# Side-chain swaps in an antibody Fv against a Terriglobia DUF5615 protein

Target, a DUF5615 domain-containing protein from Terriglobia (possibly one domain of it): MRARLLADADLRYGIVRGLRRREPTVDFQPSQRLIADGVEDPDVLALAAGLERVLVSHDFRTMPGHFYRFLEFRQSPGVILIPQMMPIGQAVEELQMAWACKEAEEFRNQITYLPL

Starting Fv, numbered sequentially along each chain: VH: EVQLQESGPSLVKPSQTLSLTCSVTGDSITSNAWSWIRKFPGNKLEYMGYIGYKGKTKYHPSLKSRISITRDTSKNQYYLQLNSVTTEDTATYYCAREPLDYWGQGTSVTVSS VL: DIVLTQSPATLSVTPGDSVSLSCRASQSVAVFLHWYQQKSHESPRLLIKYADYSESGIPSRFSGSGSGTDFTLSINSVETEDFGMYFCQQGFGFRYTFGGGTKLEIK

Modelled complex:
Amino acid sequence: MRARLLADADLRYGIVRGLRRREPTVDFQPSQRLIADGVEDPDVLALAAGLERVLVSHDFRTMPGHFYRFLEFRQSPGVILIPQMMPIGQAVEELQMAWACKEAEEFRNQITYLPL
Amino acid sequence: EVQLQESGPSLVKPSQTLSLTCSVTGDSITSNAWSWIRKFPGNKLEYMGYIGYKGKTKYHPSLKSRISITRDTSKNQYYLQLNSVTTEDTATYYCAREPLDYWGQGTSVTVSS
Amino acid sequence: DIVLTQSPATLSVTPGDSVSLSCRASQSVAVFLHWYQQKSHESPRLLIKYADYSESGIPSRFSGSGSGTDFTLSINSVETEDFGMYFCQQGFGFRYTFGGGTKLEIK
């Protein structure tokens, strides 16, 4: 089964659009409707887990610490981290490869760093 | 299917400790976080606290001095202890799986002399 | 603590009517608002999670909407098994609170 994805508020939208174009069957929820300004990483992680979605984010600085604290009480579908400075085209290719080549269960309770 | 069942005394005297058990089937208590909630007369619900899947606990601040949530992973059970009860602790007590998607049927507890 | 205010307290309807139940939060809870049904002598049943996501197995006549502070549970064409209590719950920032409930009863 393919992972269902949730875009963190700061994920560049070109990545969401680019993956949807390359993989029309991907279930990739954009953040804008679901994540208001001021929602902090622990709450974003709770939302992603409650929706059974792998969170896709640029936040290398604080997301790992929040993620491992989150795992102290709940399981997570996982997190995919993409460098902020990675060009959109490369980010889409890397995300496509991770999504296509891994079962949803392979993301559970861990951080997948891009590039692979 | 996940099922939760509360058990314990239905009557407790003031100043005593209320002790309840939640028995879980269809899921391992080490795979999730598990909560206690109570419903007072008048239908007011209060979230009491949880025990995380690694055993760490968090409690409602108003109960912090009196509450303990523990578990026995070999029995697949978790427990509520509420010390120094008063008549204001009279309620129906529920166990539930986080994020509150499965609840037990509840057990009614009266605190009275 | 975040206070959830439900209205109306009681809603008397005839089967087949469509109804809306309100939950208002004292401060923004984003989409972290969930709806439950509880019938007499039964466990609470999760209906709608994260404002508008239906739980598996919930009839399509139930729907949720809203974000921030104002939330609505809608029941399109109430059926006889729908009578009972409905309450909202917020899960924002681990400060979980519940609304006072709306009793849905037969007219």

All structures and binding outcomes here are computed predictions, not laboratory measurements.

## 1. Light p.Tyr50Lys

Problem: What does light p.Tyr50Lys do in CDR-L2?

Solution: The modelled interaction gets far weaker, and the starting design remains the incumbent, the best so far. Light Tyr50 hydrogen-bonds to the backbone of target Ala46 and lies against target Leu47, Gly50 and Leu51. The mutant cannot be placed reliably, but a flexible, charged lysine is probably a poor substitute for a ring on this nonpolar helical surface.

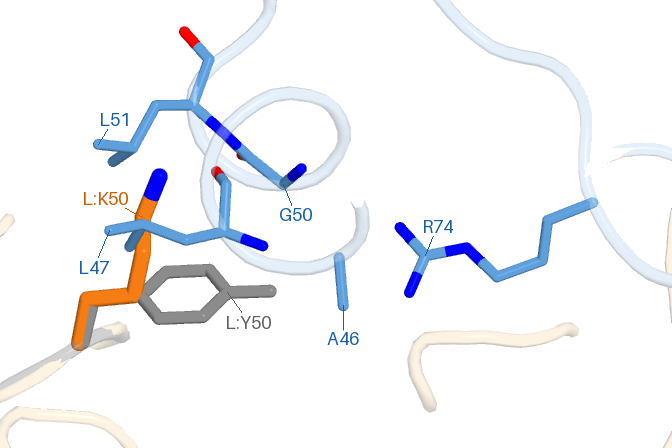
Light p.Tyr50Lys, overlaid on the earlier pose near target Ala46, Leu47, Gly50 and Leu51, with the old side chain gray, the new one orange and target residues blue. Only one of the repeated predictions is pictured each time, with dashes for its possible hydrogen bonds; the text counts only contacts that most of the models share.

## 2. Light p.Lys49Ile

Problem: How does the framework swap light p.Lys49Ile fare?

Solution: Computed binding drops sharply, so the incumbent stays. Light Lys49 only grazes target Gly50, and the mutant has no dependable pose. So faint a contact does not explain the loss, though a branched isoleucine might disturb the neighboring loop.

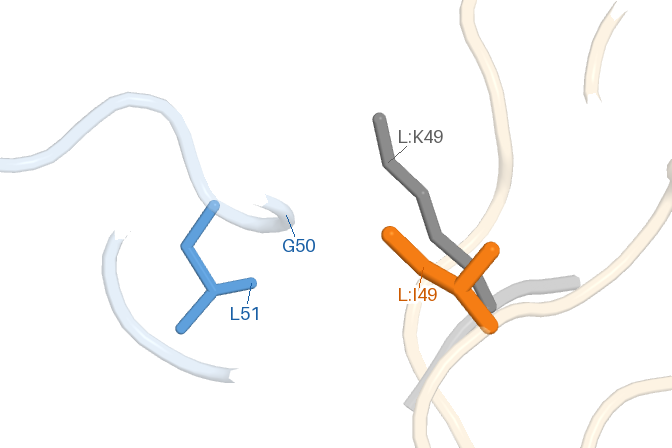
Light p.Lys49Ile beside target Gly50 and Leu51.

## 3. Heavy p.Tyr53His and light p.Lys49Asp/p.Tyr50Ile/p.Tyr53Asn

Problem: What follows from combining heavy p.Tyr53His with light p.Lys49Asp/p.Tyr50Ile/p.Tyr53Asn?

Solution: The set is predicted to impair binding severely and is dropped. In the incumbent, heavy Tyr53 in CDR-H2 covers target Leu71 through Gln75 and hydrogen-bonds to the Leu71 backbone, while light Tyr53 rests on target Leu51. The mutant's placement is uncertain. Blame cannot be assigned, although the swaps at light 49 and 50 alter positions that have already proved sensitive.

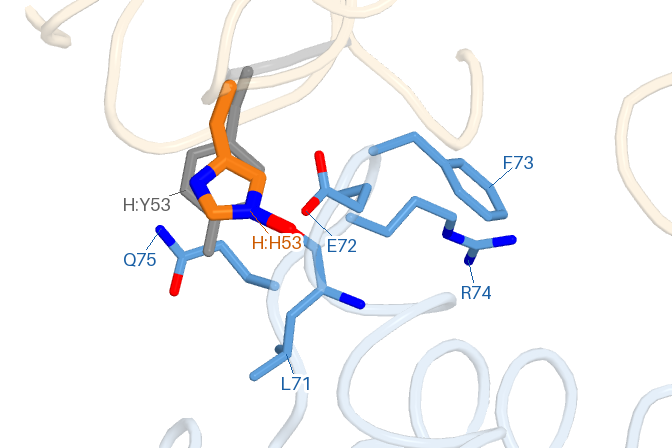
Heavy p.Tyr53His with target Leu71 through Gln75.

## 4. Heavy p.Ser31Gln

Problem: What is the effect of heavy p.Ser31Gln in CDR-H1?

Solution: It is expected to help, and the mutant becomes the incumbent. Heavy Ser31 bonds to target Gln75 through its backbone. Glutamine keeps that hydrogen bond and adds one from its side chain, probably because the longer amide can reach its partner. Heavy Tyr53 stops resting on target Glu72, an apparently affordable loss.

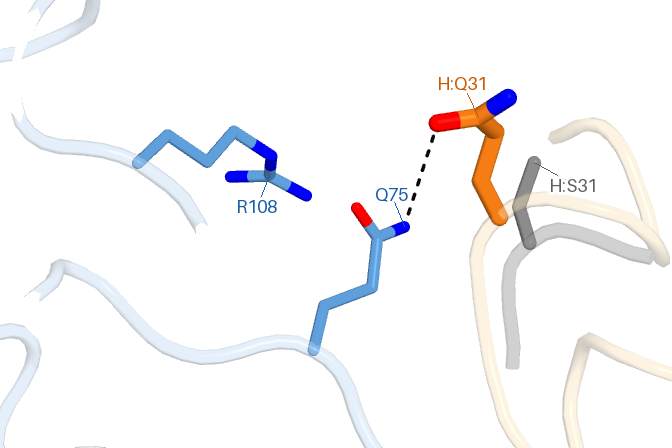
Heavy p.Ser31Gln near target Gln75 and Arg108.

## 5. Light p.Phe92Leu/p.Gly93Ser

Problem: How does CDR-L3 respond to light p.Phe92Leu/p.Gly93Ser?

Solution: Computed binding goes up, and both swaps are carried forward. Light Leu92 sits against target Asp43 as the phenylalanine did. Light Gly93 only brushes Asp43 in the incumbent, and the serine makes no lasting contact here. These contacts neither explain the gain nor show which swap supplies it.

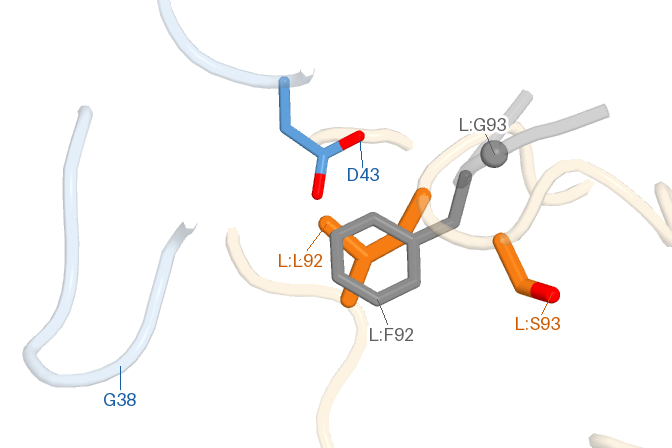
Light p.Phe92Leu/p.Gly93Ser near target Gly38 and Asp43.

## 6. Heavy p.Tyr53Trp

Problem: What happens with heavy p.Tyr53Trp?

Solution: The modelled interaction gets stronger, making this the new incumbent. Like tyrosine, tryptophan hydrogen-bonds to the backbone of target Leu71, pairs backbone to backbone with target Phe73, and lies across Phe73, Arg74 and Gln75. It no longer packs against Leu71. The broader indole may cover this stretch better while still offering a hydrogen-bond donor.

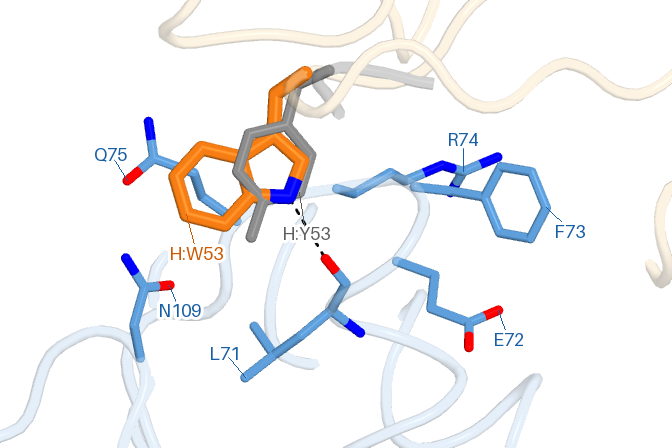
Heavy p.Tyr53Trp with target Leu71 through Gln75 and Asn109.

## 7. Heavy p.Lys54His and light p.Tyr96Asp

Problem: What comes of pairing heavy p.Lys54His with light p.Tyr96Asp?

Solution: The pair is expected to hurt and is not kept. Heavy Lys54 skims target Leu71 and Glu72, whereas histidine skims only Leu71. Light 96, in CDR-L3, has no persistent target contact in either form. Binding is predicted to suffer even though light Ser93 gains a hydrogen bond to target Asp43. Losing a positive charge near Glu72, or an aromatic that supports the loops, could be responsible.

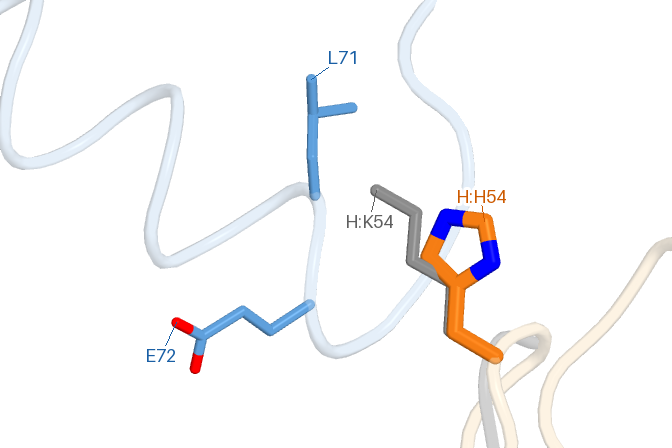
Heavy p.Lys54His beside target Leu71 and Glu72.

## 8. Light p.Asp52Glu

Problem: What does light p.Asp52Glu do in CDR-L2?

Solution: Computed binding holds about level, and the incumbent keeps its aspartate. Either acid forms a salt bridge with target Arg33. The flexible arginine can presumably accommodate the extra methylene in this setting.

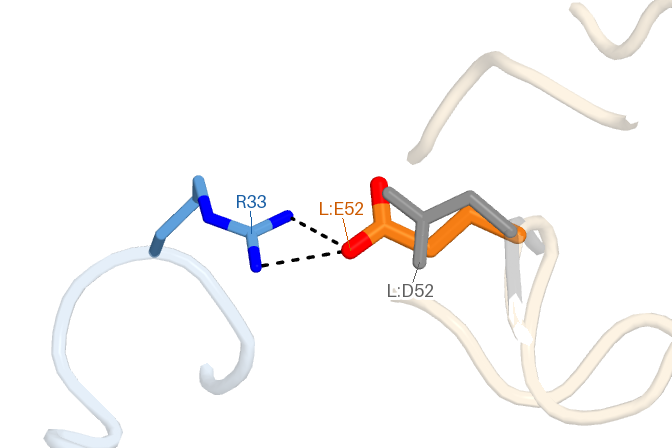
Light p.Asp52Glu with target Arg33.

## 9. Heavy p.Ala33His/p.Glu98Asp

Problem: How does heavy p.Ala33His/p.Glu98Asp, spanning CDR-H1 and CDR-H3, perform?

Solution: The modelled interaction becomes much weaker, and the mutant is set aside. Heavy Ala33 nestles against target Phe73, but histidine meets target Arg74 instead. Heavy Asp98 forms a salt bridge with Arg74, which the glutamate hardly reached. Elsewhere, heavy Trp53 regains packing on target Leu71, while light Tyr50 loses its bond to the target Ala46 backbone. The bulkier histidine may shift the fit, though neither swap is tested alone.

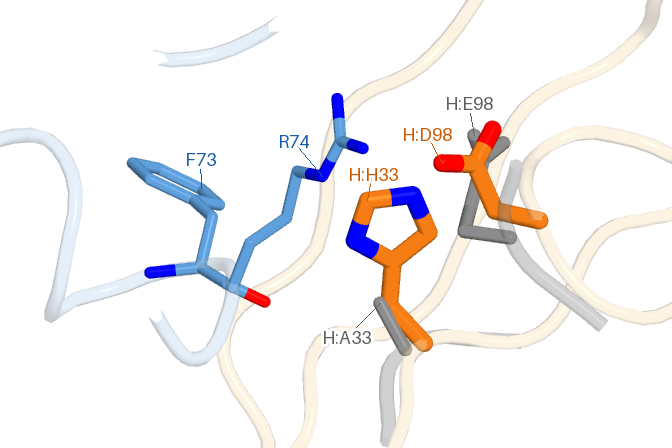
Heavy p.Ala33His/p.Glu98Asp with target Phe73 and Arg74.

## 10. Heavy p.Trp34Phe/p.Glu98Phe and light p.Tyr53Phe/p.Phe94Gly

Problem: What results from heavy p.Trp34Phe/p.Glu98Phe together with light p.Tyr53Phe/p.Phe94Gly?

Solution: The combination is predicted to improve binding, and all four swaps enter the incumbent. Heavy Phe98 leans on target Arg74, where a ring can favorably meet the guanidinium group. Light Phe53 gives up the hydrogen bonds that tyrosine makes in the preceding incumbent to target Gln29 and Arg33, but stays against target Leu34 and Leu51. Heavy 34 and light 94 have no stable target contact before or after, and light Ser93 gains a hydrogen bond to target Asp43. The credit belongs to the group.

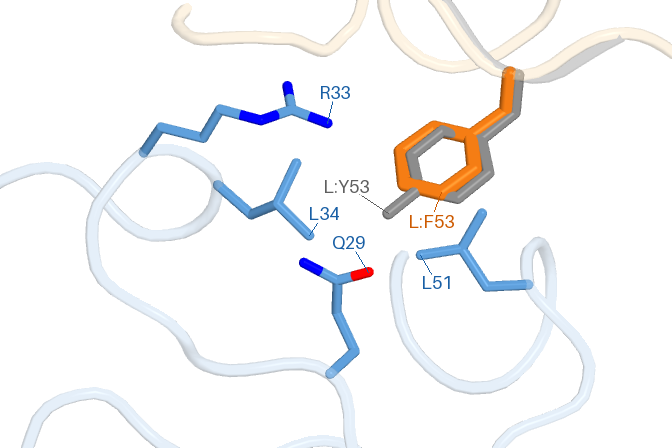
Light p.Tyr53Phe among target Gln29, Arg33, Leu34 and Leu51.

## 11. Heavy p.Pro99Asp

Problem: What is the effect of heavy p.Pro99Asp in CDR-H3?

Solution: Predicted binding hardly moves, so proline stays. Aspartate turns a glancing contact with target Arg74 into a salt bridge. Meanwhile, light Phe32 loses its packing on target Val39, and light Tyr50 its bond to the target Ala46 backbone. These losses may cancel the benefit of the charge pair.

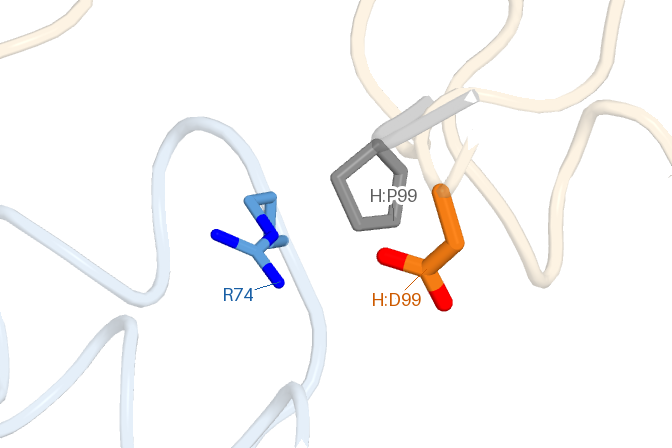
Heavy p.Pro99Asp beside target Arg74.

## 12. Heavy p.Lys58Arg

Problem: How does heavy p.Lys58Arg fare in CDR-H2?

Solution: The modelled interaction is essentially unchanged, as is the incumbent. Both side chains lie against target Phe73. Each is long and positively charged, so they probably serve the aromatic ring equally well.

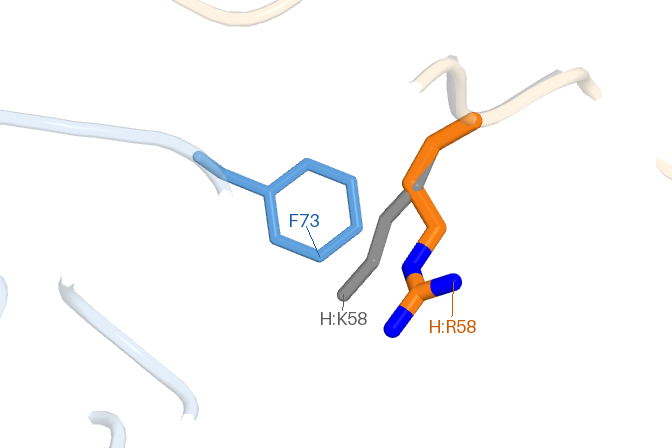
Heavy p.Lys58Arg next to target Phe73.

## 13. Light p.Asp52Glu

Problem: What does light p.Asp52Glu do in the present incumbent?

Solution: It is again expected to make little difference and is not adopted. This time glutamate loses the salt bridge to target Arg33 and merely brushes target Leu34, while light Phe32 slips off target Val39. The similar outcome with and without the bridge suggests that it contributes little.

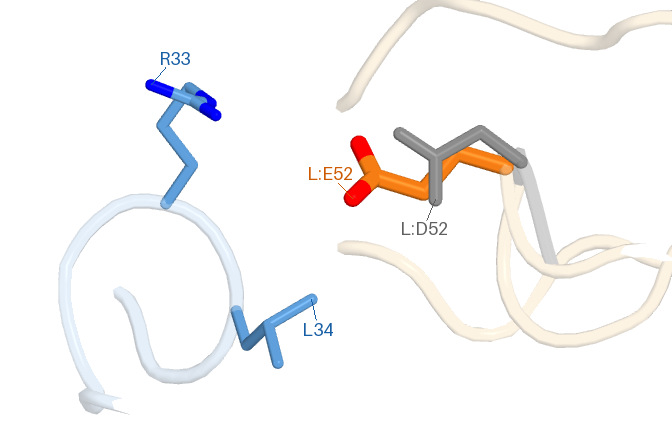
Light p.Asp52Glu near target Arg33 and Leu34.

## 14. Heavy p.Phe98Leu and light p.Ala30Leu/p.Val31Pro/p.Phe53Tyr

Problem: What happens when heavy p.Phe98Leu joins light p.Ala30Leu/p.Val31Pro/p.Phe53Tyr?

Solution: Computed binding goes down, and the incumbent stands. Heavy Leu98 loses the ring's contact with target Arg74. In CDR-L1, light Ala30 grazes target Val39, and leucine adds only faint touches on target Leu34 and Ala36. Light 31 moves from Leu34 to target Leu47 on becoming proline. Light Tyr53 recovers a hydrogen bond to target Gln29 and keeps target Leu51, but leaves Leu34. Poorer coverage of Arg74 and Leu34 is a plausible cause, with no single swap isolated.

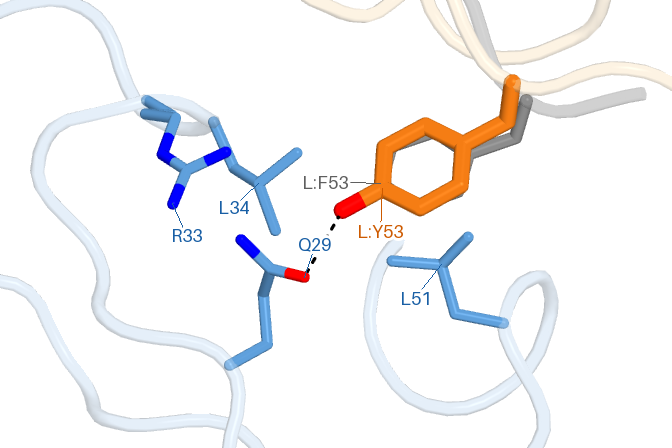
Light p.Phe53Tyr among target Gln29, Arg33, Leu34 and Leu51.

## 15. Heavy p.Gly52Val/p.Lys56His/p.Pro99Tyr and light p.Phe32Trp

Problem: What follows from heavy p.Gly52Val/p.Lys56His/p.Pro99Tyr with light p.Phe32Trp?

Solution: The modelled interaction weakens drastically, and the swaps are discarded. In the incumbent, heavy Gly52 and Pro99 lightly touch target Phe73 and Arg74, respectively. Heavy Lys56 forms a salt bridge with target Glu72 and rests on Phe73, while light Phe32 fits against target Val39, Asp43 and Leu47. No trustworthy pose emerges for the mutant, so crowding and loss of the lysine's charge are only possible explanations.

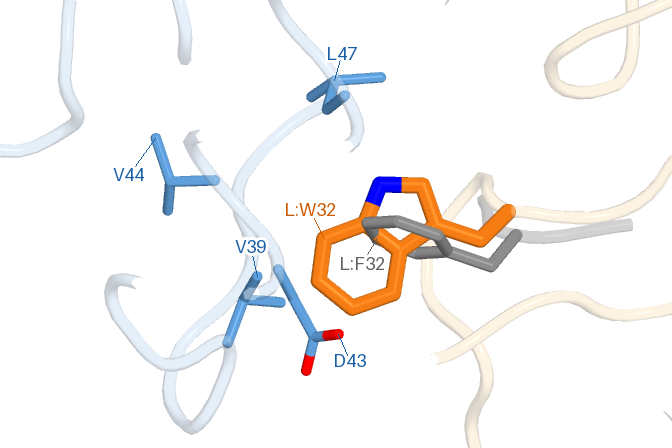
Light p.Phe32Trp, overlaid on the earlier pose near target Val39, Asp43, Val44 and Leu47.

## The resulting design

The best design overall is mutant 10, carrying heavy p.Ser31Gln/p.Trp34Phe/p.Tyr53Trp/p.Glu98Phe and light p.Tyr53Phe/p.Phe92Leu/p.Gly93Ser/p.Phe94Gly. Its predicted binding is far stronger than that of the start, and its interface is modelled with confidence.

Final sequence: VH: EVQLQESGPSLVKPSQTLSLTCSVTGDSITQNAFSWIRKFPGNKLEYMGYIGWKGKTKYHPSLKSRISITRDTSKNQYYLQLNSVTTEDTATYYCARFPLDYWGQGTSVTVSS VL: DIVLTQSPATLSVTPGDSVSLSCRASQSVAVFLHWYQQKSHESPRLLIKYADFSESGIPSRFSGSGSGTDFTLSINSVETEDFGMYFCQQGLSGRYTFGGGTKLEIK

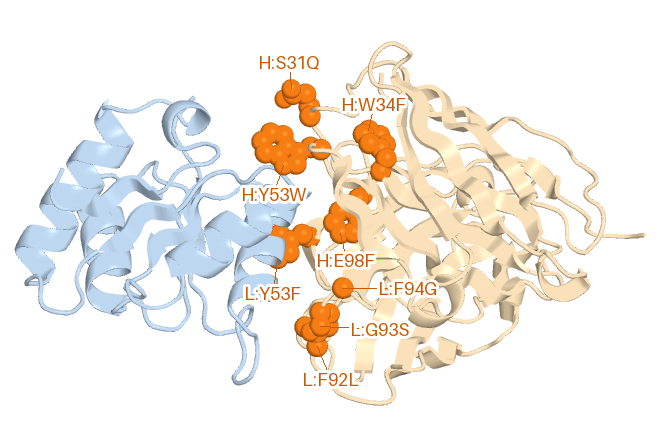
The whole final complex, with the target pale blue, the binder pale orange and side chains that differ from the start as orange spheres.

## What this target wants from a binder

On the heavy chain, the predictions favor close coverage of target Leu71 through Gln75. The best-supported gains are tryptophan at heavy 53, a broad ring with a donor, and glutamine at heavy 31, an amide that reaches Gln75. Heavy Tyr50, Lys56 and a long basic residue at 58 surround Phe73, with Lys56 also pairing with Glu72. An aromatic at heavy 98 appears to suit Arg74, though that evidence comes from combined swaps.

On the light chain, they favor Tyr50 against target Ala46 through Leu51, with its neighbor Lys49 retained, which bonds to the target Gly50 backbone in the final model. Nonpolar light Val31, Phe32 and Phe53 cover target Leu34, Val39, Leu47 and Leu51. Light Leu92 and the hydrogen-bonding Ser93 meet target Asp43, and either acid serves at light 52.

The predictions argue against lysine at light 50 and isoleucine at light 49 and, less certainly, against added bulk at heavy 33 and 52. A new salt bridge to target Arg74 brings no predicted gain in either mutant that forms one, and both lose light Tyr50's backbone hydrogen bond, so each new contact should be weighed against what shifts elsewhere.